Substitutions in an antibody Fv against a Nostoc linckia head-tail adaptor protein

The target was a head-tail adaptor protein from Nostoc linckia, possibly a single domain of it.

Target sequence: MGEPFTFQPVNGQAGSKYGIFRDAYTGVDTDGVSIATVEPTIGVRLSDFSQAPRRMDICIIRGVTYRVLRSEPDGDGGSMLYLEKTGVS

Starting Fv: VH: QVQLVQSGGGLVKPGGSLRLSCAASGFTLNNYYMSWIRQAPGKGLEWVSDIVLLAGLIEYADFVKGRLTISRDNVKNSMYLHMNSLRVEDTAVYYCARGFKENQVWGQGTLVTVSA VL: EIVMTQSPGTLSLSPGETATLSCRASQMDPYADVAWYQQRRGQAPRLLIYGDSERATDTPDRFRGSGSGTDFILTISRLEPEDFAVYYCQYHSIKSATFGQGTKLEIK

The site combined strand residues, including Gln8, Met56, Ile60, Arg67 and Leu69, with loops bearing Val10 to Ala14, Gln51, Arg54 and Arg55. It offered hydrophobic patches, exposed backbone and positive charge. Antibody residues are marked HC (heavy chain) or LC (light chain) and numbered sequentially along each chain; unmarked residues are the target's.

All structures and effects described here came from a prediction model, and none was measured. Each candidate was compared with the parent, the best design up to that point.

1. With HC L54N and LC Y50Q, predicted affinity fell. HC Leu54, in CDR-H2, had lain loosely against Thr6, Ala14 and Ile60, while framework residue LC Tyr50 had grazed Arg54. The model could not place the candidate reliably, so the effect of the two polar amides could not be traced to contacts.

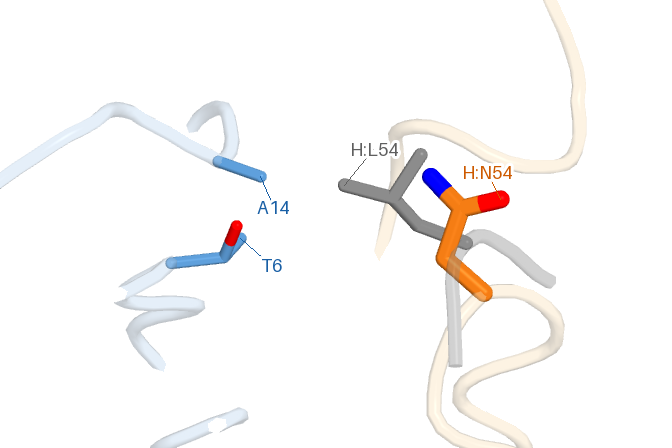
HC L54N is shown near Thr6 and Ala14, with the old side chain gray, the new one orange and target residues blue. These views use one predicted model apiece and draw its polar contacts as dashes; only those that persist from model to model count as bonds in the text.

2. HC N31D with LC A32S improved predicted binding and became the parent. In CDR-H1, HC Asp31 kept the asparagine's packing against Gln13 and its backbone bond with Ala14, and added hydrogen bonds to Gln8 and Gln13. LC Ser32 only brushed Arg55, as the alanine had. The richer bonding was the likelier cause, since a carboxylate accepts hydrogen bonds well, but neither substitution was tested alone.

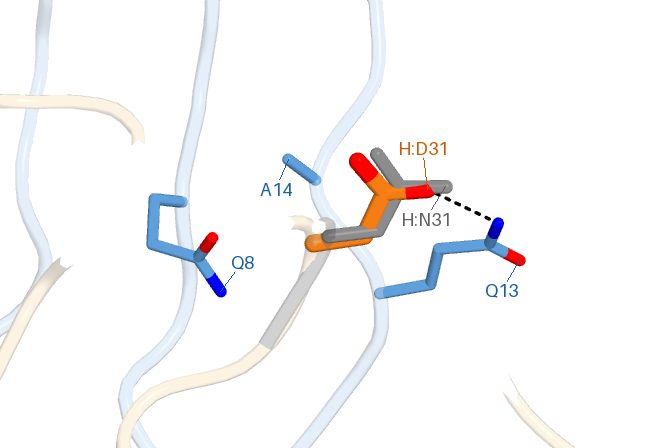
HC N31D is shown with Gln8, Gln13 and Ala14.

3. HC Y32S with LC Y50E left predicted binding unchanged. HC Ser32 traded the tyrosine's packing against Gly12 and Gln13 for hydrogen bonds to Gln8 and Gln13. LC Glu50 bonded to Asn11 and formed a salt bridge with Arg54. However, HC Asp31 lost its hydrogen bond and packing with Gln13, so gains and losses may have cancelled.

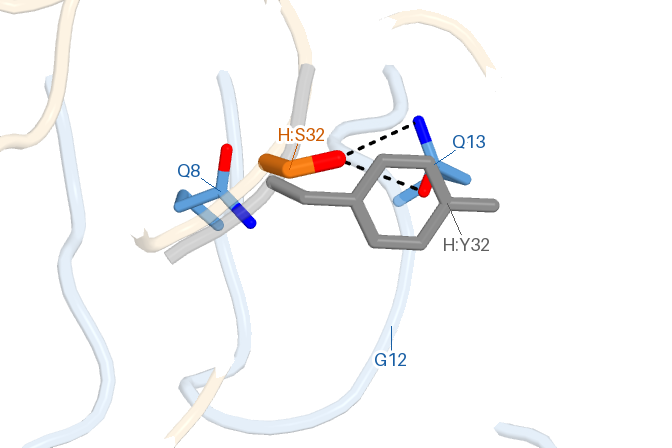
HC Y32S is shown with Gln8, Gly12 and Gln13.

4. Predicted affinity dropped sharply with HC D31N/L54F. The pair removed the carboxylate beside Gln13 and put a bulky ring where the leucine had skirted Thr6, Gln8, Ala14 and Ile60. No dependable complex emerged, leaving both lost bonding and crowding as possible causes.

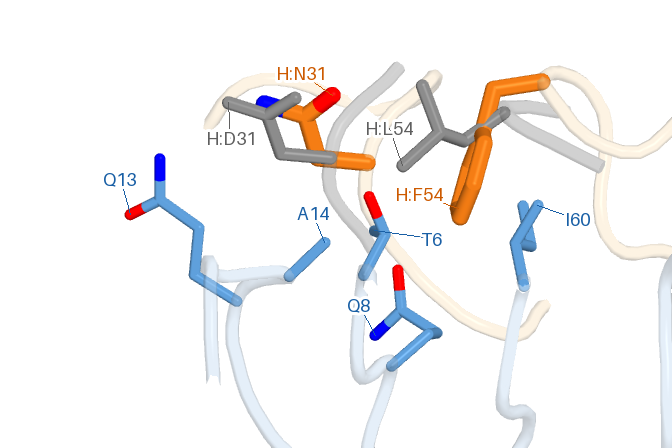
HC D31N/L54F is shown with Thr6, Gln8, Gln13, Ala14 and Ile60.

5. HC Y32M/L54M was much less likely to bind, by the model. Flexible methionines replaced the ring against Gly12 and Gln13 and the branched leucine near Ile60. Hydrophobic character alone seemed insufficient, although the placement was too uncertain to show what had changed.

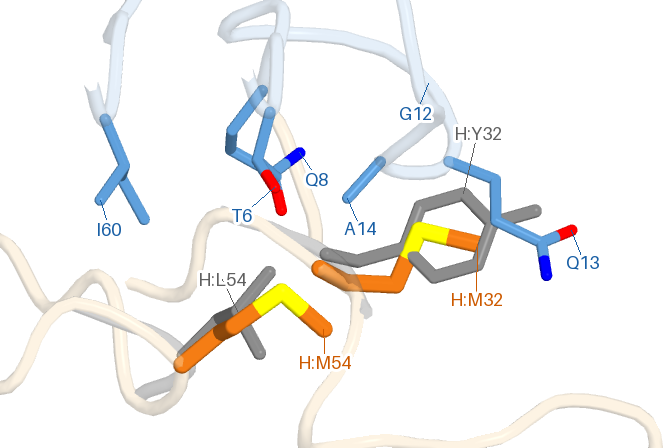
HC Y32M/L54M is shown with Thr6, Gln8, Gly12, Gln13, Ala14 and Ile60.

6. For HC Y32F/L54S, predicted affinity was lower. HC Phe32 lacked only the tyrosine's hydroxyl, whereas HC Ser54 replaced a hydrophobic side chain with a small polar one. The latter was the larger chemical change, but without a trustworthy structure the loss could not be assigned.

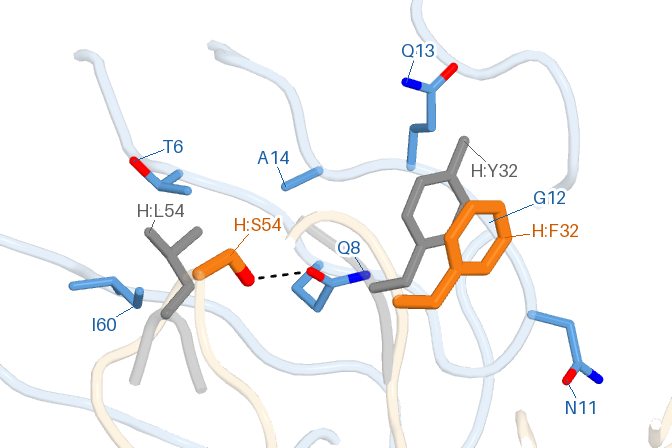
HC Y32F/L54S is shown with Thr6, Gln8, Asn11 to Ala14 and Ile60.

7. HC Y32W with LC I94V made no real difference to predicted binding. The larger HC Trp32 retained Gly12 and Gln13 and reached Asn11. In CDR-L3, LC Val94 stayed against Arg67, like the isoleucine, and also met Met56. Both preserved their chemical class, which may explain why they were tolerated.

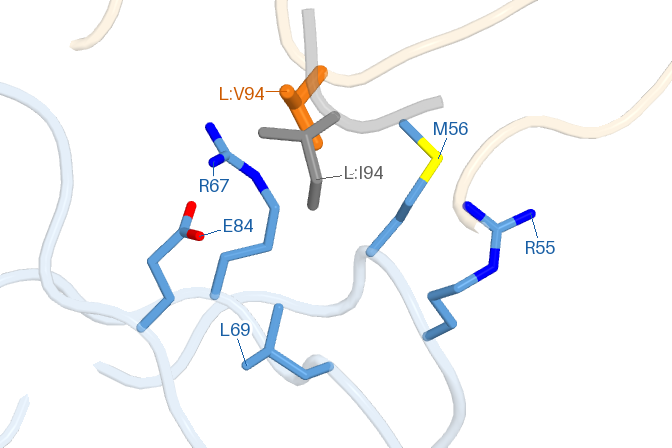
LC I94V is shown with Arg55, Met56, Arg67, Leu69 and Glu84.

8. Predicted affinity held steady with HC Y33M and LC I94A. HC Met33, in CDR-H1, kept the tyrosine's contact with Val10 and extended to Gln8, Asp57 and Ile58, while LC Ala94 still touched Arg67. Elsewhere, HC Lys101 lost its packing against Asn11 and LC Tyr31 let go of Arg70, perhaps offsetting the wider reach.

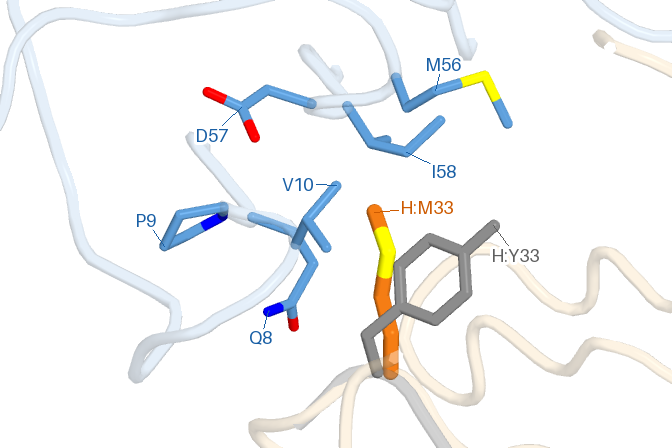
HC Y33M is shown with Gln8 to Val10 and Met56 to Ile58.

9. HC D31E/Y33I likewise left predicted binding where it was. HC Glu31 reproduced the aspartate's contacts with Gln8, Gln13 and Ala14, suggesting that either acid could serve. HC Ile33 covered Val10 and added Gln8, so an aromatic ring appeared unnecessary there.

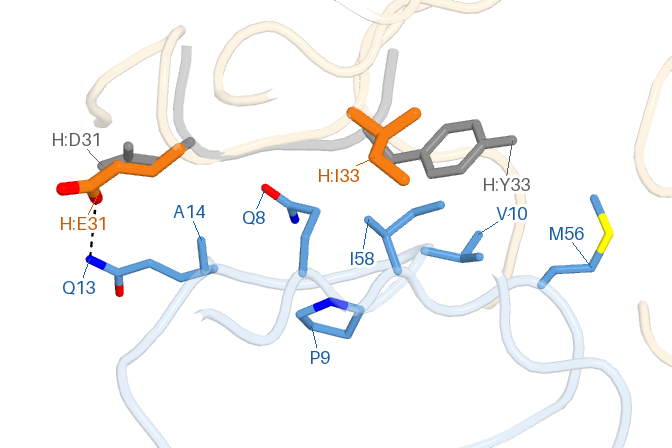
HC D31E/Y33I is shown with Gln8 to Val10, Gln13, Ala14, Met56 and Ile58.

10. With HC Y33V and LC K95T, predicted binding was essentially unchanged. Even the small HC Val33 retained Val10 and reached Gln8. Neither lysine nor threonine at LC position 95 made a lasting contact with the target, which probably made that exchange harmless.

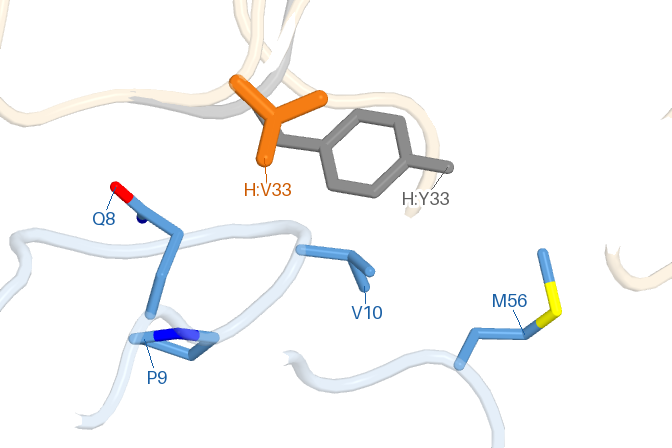
HC Y33V is shown with Gln8, Pro9, Val10 and Met56.

11. HC F100D with LC I94F raised predicted affinity greatly, and both were carried forward. In CDR-H3, HC Phe100 had rested on Val10 and Met56, whereas HC Asp100 only skimmed Asn11 and Gly12. Its neighbours HC Gly99 and HC Lys101 now formed backbone-to-backbone hydrogen bonds with Gly12 and Asn11, respectively. LC Phe94 kept the isoleucine's contact with Arg67 and added Met56 and Thr86. Removing one ring may have let CDR-H3 settle along the target loop while the other ring covered Met56.

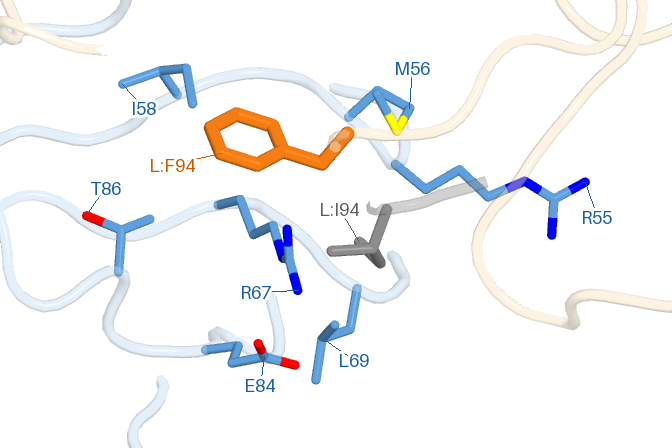
LC I94F is shown with Arg55, Met56, Ile58, Arg67, Leu69, Glu84 and Thr86.

12. HC Y32T/K101S reduced predicted binding. HC Ser101 kept the backbone bond with Asn11 and hydrogen-bonded to Gln51, which the lysine had leaned against. HC Thr32, however, gave up Gly12 and Gln13 for a faint touch on Gln8, and HC Asp31 lost its bonds to Gln8 and Gln13. The loosening of CDR-H1 was the more plausible cause.

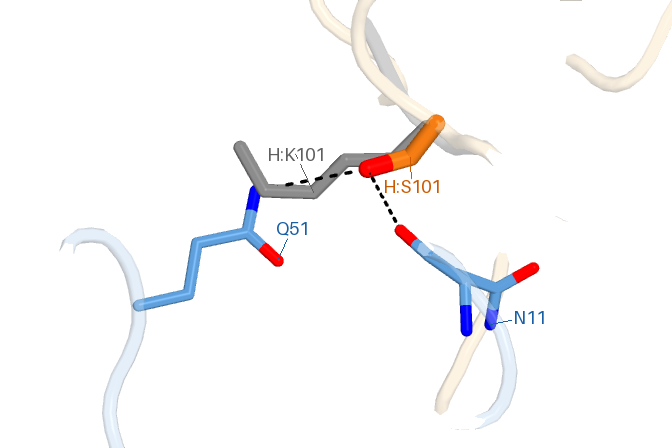
HC K101S is shown with Asn11 and Gln51.

13. HC Y32F/D100F was predicted to diminish binding severely. HC Phe32 kept the tyrosine's packing against Gly12 and Gln13. The restored HC Phe100 regained Val10 and bonded to Asn11, but the backbone-to-backbone bonds of HC Gly99 and HC Lys101 disappeared. Since LC Phe94 remained, this suggested that HC Asp100 mattered, perhaps through the loop shape it allowed.

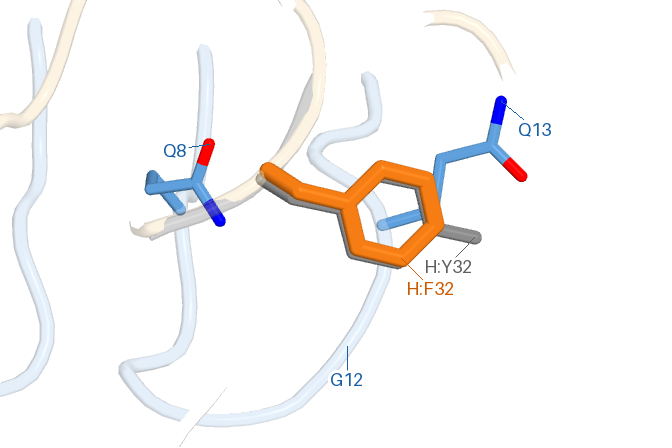
HC Y32F is shown with Gln8, Gly12 and Gln13.

14. Predicted affinity was far lower for HC D31N/L54A. HC Asn31 kept only the backbone bond with Ala14, losing Gln8 and Gln13. HC Ala54 scarcely reached Ile60, against which the parent's leucine had packed. Either loss could have contributed.

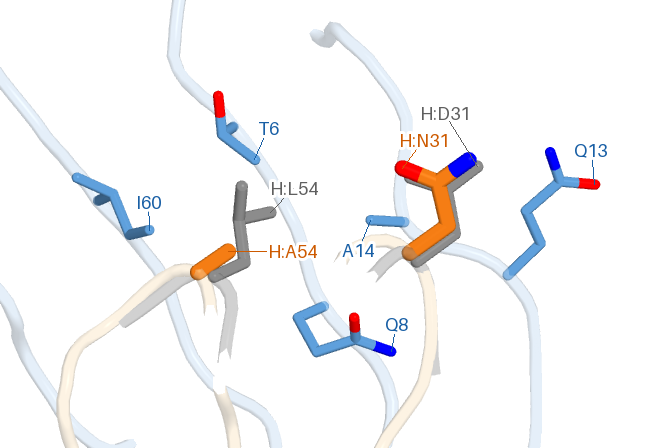
HC D31N/L54A is shown with Thr6, Gln8, Gln13, Ala14 and Ile60.

15. HC Y33L/D100L also caused a steep fall in predicted affinity. HC Leu33 held Val10 as the tyrosine had, and HC Leu100 packed against Val10 and bonded to its backbone. Yet the Fv shifted, and the backbone pairing with Asn11 and Gly12 was lost again. A large hydrophobic residue at HC position 100 seemed to draw CDR-H3 toward Val10 at the expense of that pairing.

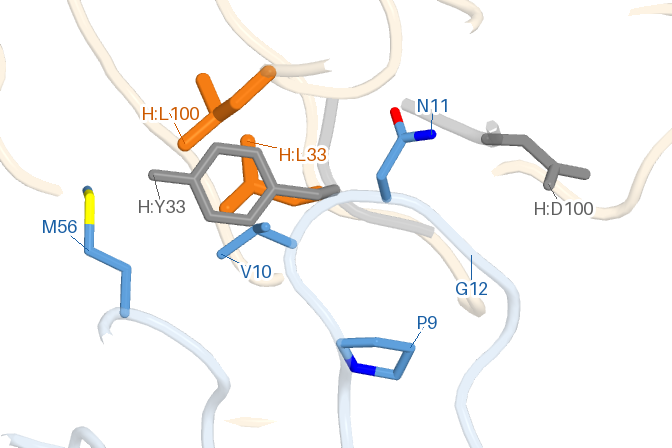
HC Y33L/D100L is shown with Pro9 to Gly12 and Met56.

16. LC G51I/H92Y had little effect on predicted binding. In CDR-L2, LC Ile51 packed against Arg54 in place of the glycine's hydrogen bond, and in CDR-L3, LC Tyr92 lay on Met56 as the histidine had. HC Glu59 gained a salt bridge with Arg67 while LC Asp52 lost one with Arg55, apparently an even trade.

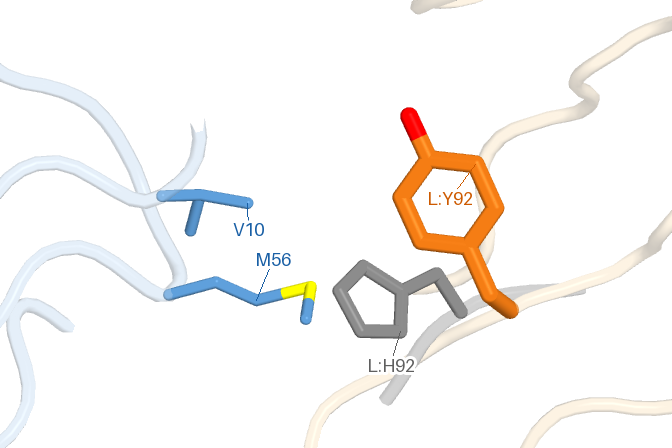
LC H92Y is shown with Val10 and Met56.

17. Predicted affinity was about the same with LC P30E/D52G. In CDR-L1, LC Pro30 had only grazed Arg55, and the glutamate found no steady partner. LC Gly52 gave up the salt bridge with Arg55, and LC Gly51 lost its bond to Arg54. These polar contacts evidently counted for little in the model, perhaps because water competes for them.

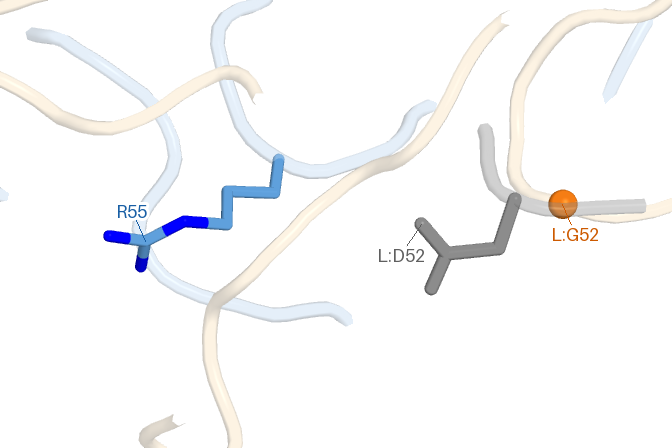
LC D52G is shown with Arg55.

18. HC L54I/K101S was predicted to boost binding and was retained. HC Ile54 packed against Gln8, where the leucine had met Ile60. HC Ser101 kept the backbone bond with Asn11, packed against that residue and hydrogen-bonded to Gln51. Salt bridges also formed from HC Glu59 to Arg67 and from LC Asp33 to Arg55. The serine had accompanied a loss in candidate 12, so leaving CDR-H1 intact may have mattered, but the credit could not be divided.

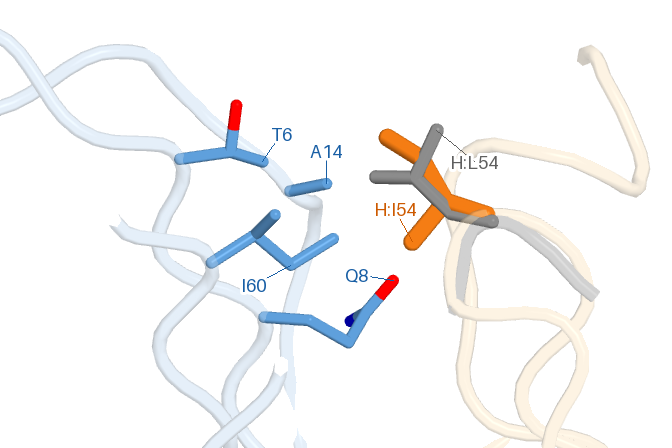
HC L54I is shown with Thr6, Gln8, Ala14 and Ile60.

Candidate 18 was the best overall, carrying HC N31D/L54I/F100D/K101S and LC A32S/I94F. Its interface was modelled with confidence, and its predicted affinity was far higher than that of the starting Fv.

Final Fv: VH: QVQLVQSGGGLVKPGGSLRLSCAASGFTLNDYYMSWIRQAPGKGLEWVSDIVLIAGLIEYADFVKGRLTISRDNVKNSMYLHMNSLRVEDTAVYYCARGDSENQVWGQGTLVTVSA VL: EIVMTQSPGTLSLSPGETATLSCRASQMDPYSDVAWYQQRRGQAPRLLIYGDSERATDTPDRFRGSGSGTDFILTISRLEPEDFAVYYCQYHSFKSATFGQGTKLEIK

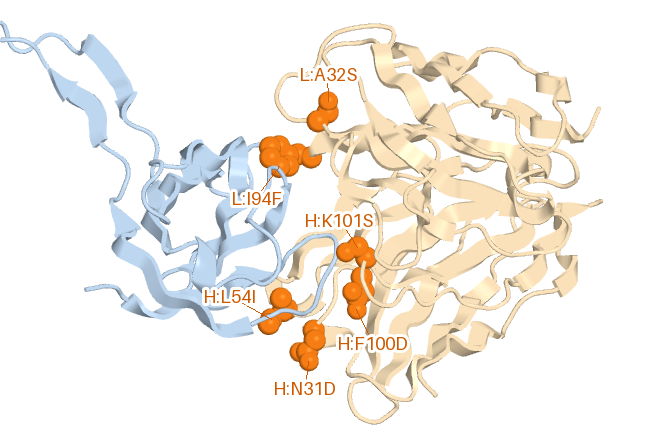
The final complex is shown with the target pale blue, the Fv pale orange and side chains that differ from the start as orange spheres.

The predictions favored a binder that followed the target from Gln8 to Ala14. That meant an acid at HC position 31 for Gln8 and Gln13, and aspartate at HC position 100 with the neighbouring backbone paired to Asn11 and Gly12. Tyrosine or tryptophan suited HC position 32, and HC position 33 accepted several hydrophobic residues against Val10. The best design also placed isoleucine at HC position 54 against Gln8, serine at HC position 101 beside Gln51, and phenylalanine at LC position 94 across Met56, Arg67 and Leu69. Acids complemented the target's arginines, although individual salt bridges seemed dispensable.

The model disfavored candidates with phenylalanine or leucine at HC position 100, a return to asparagine at HC position 31, threonine at HC position 32, or anything tried other than leucine or isoleucine at HC position 54. Because substitutions always came in pairs, these preferences remained inferences.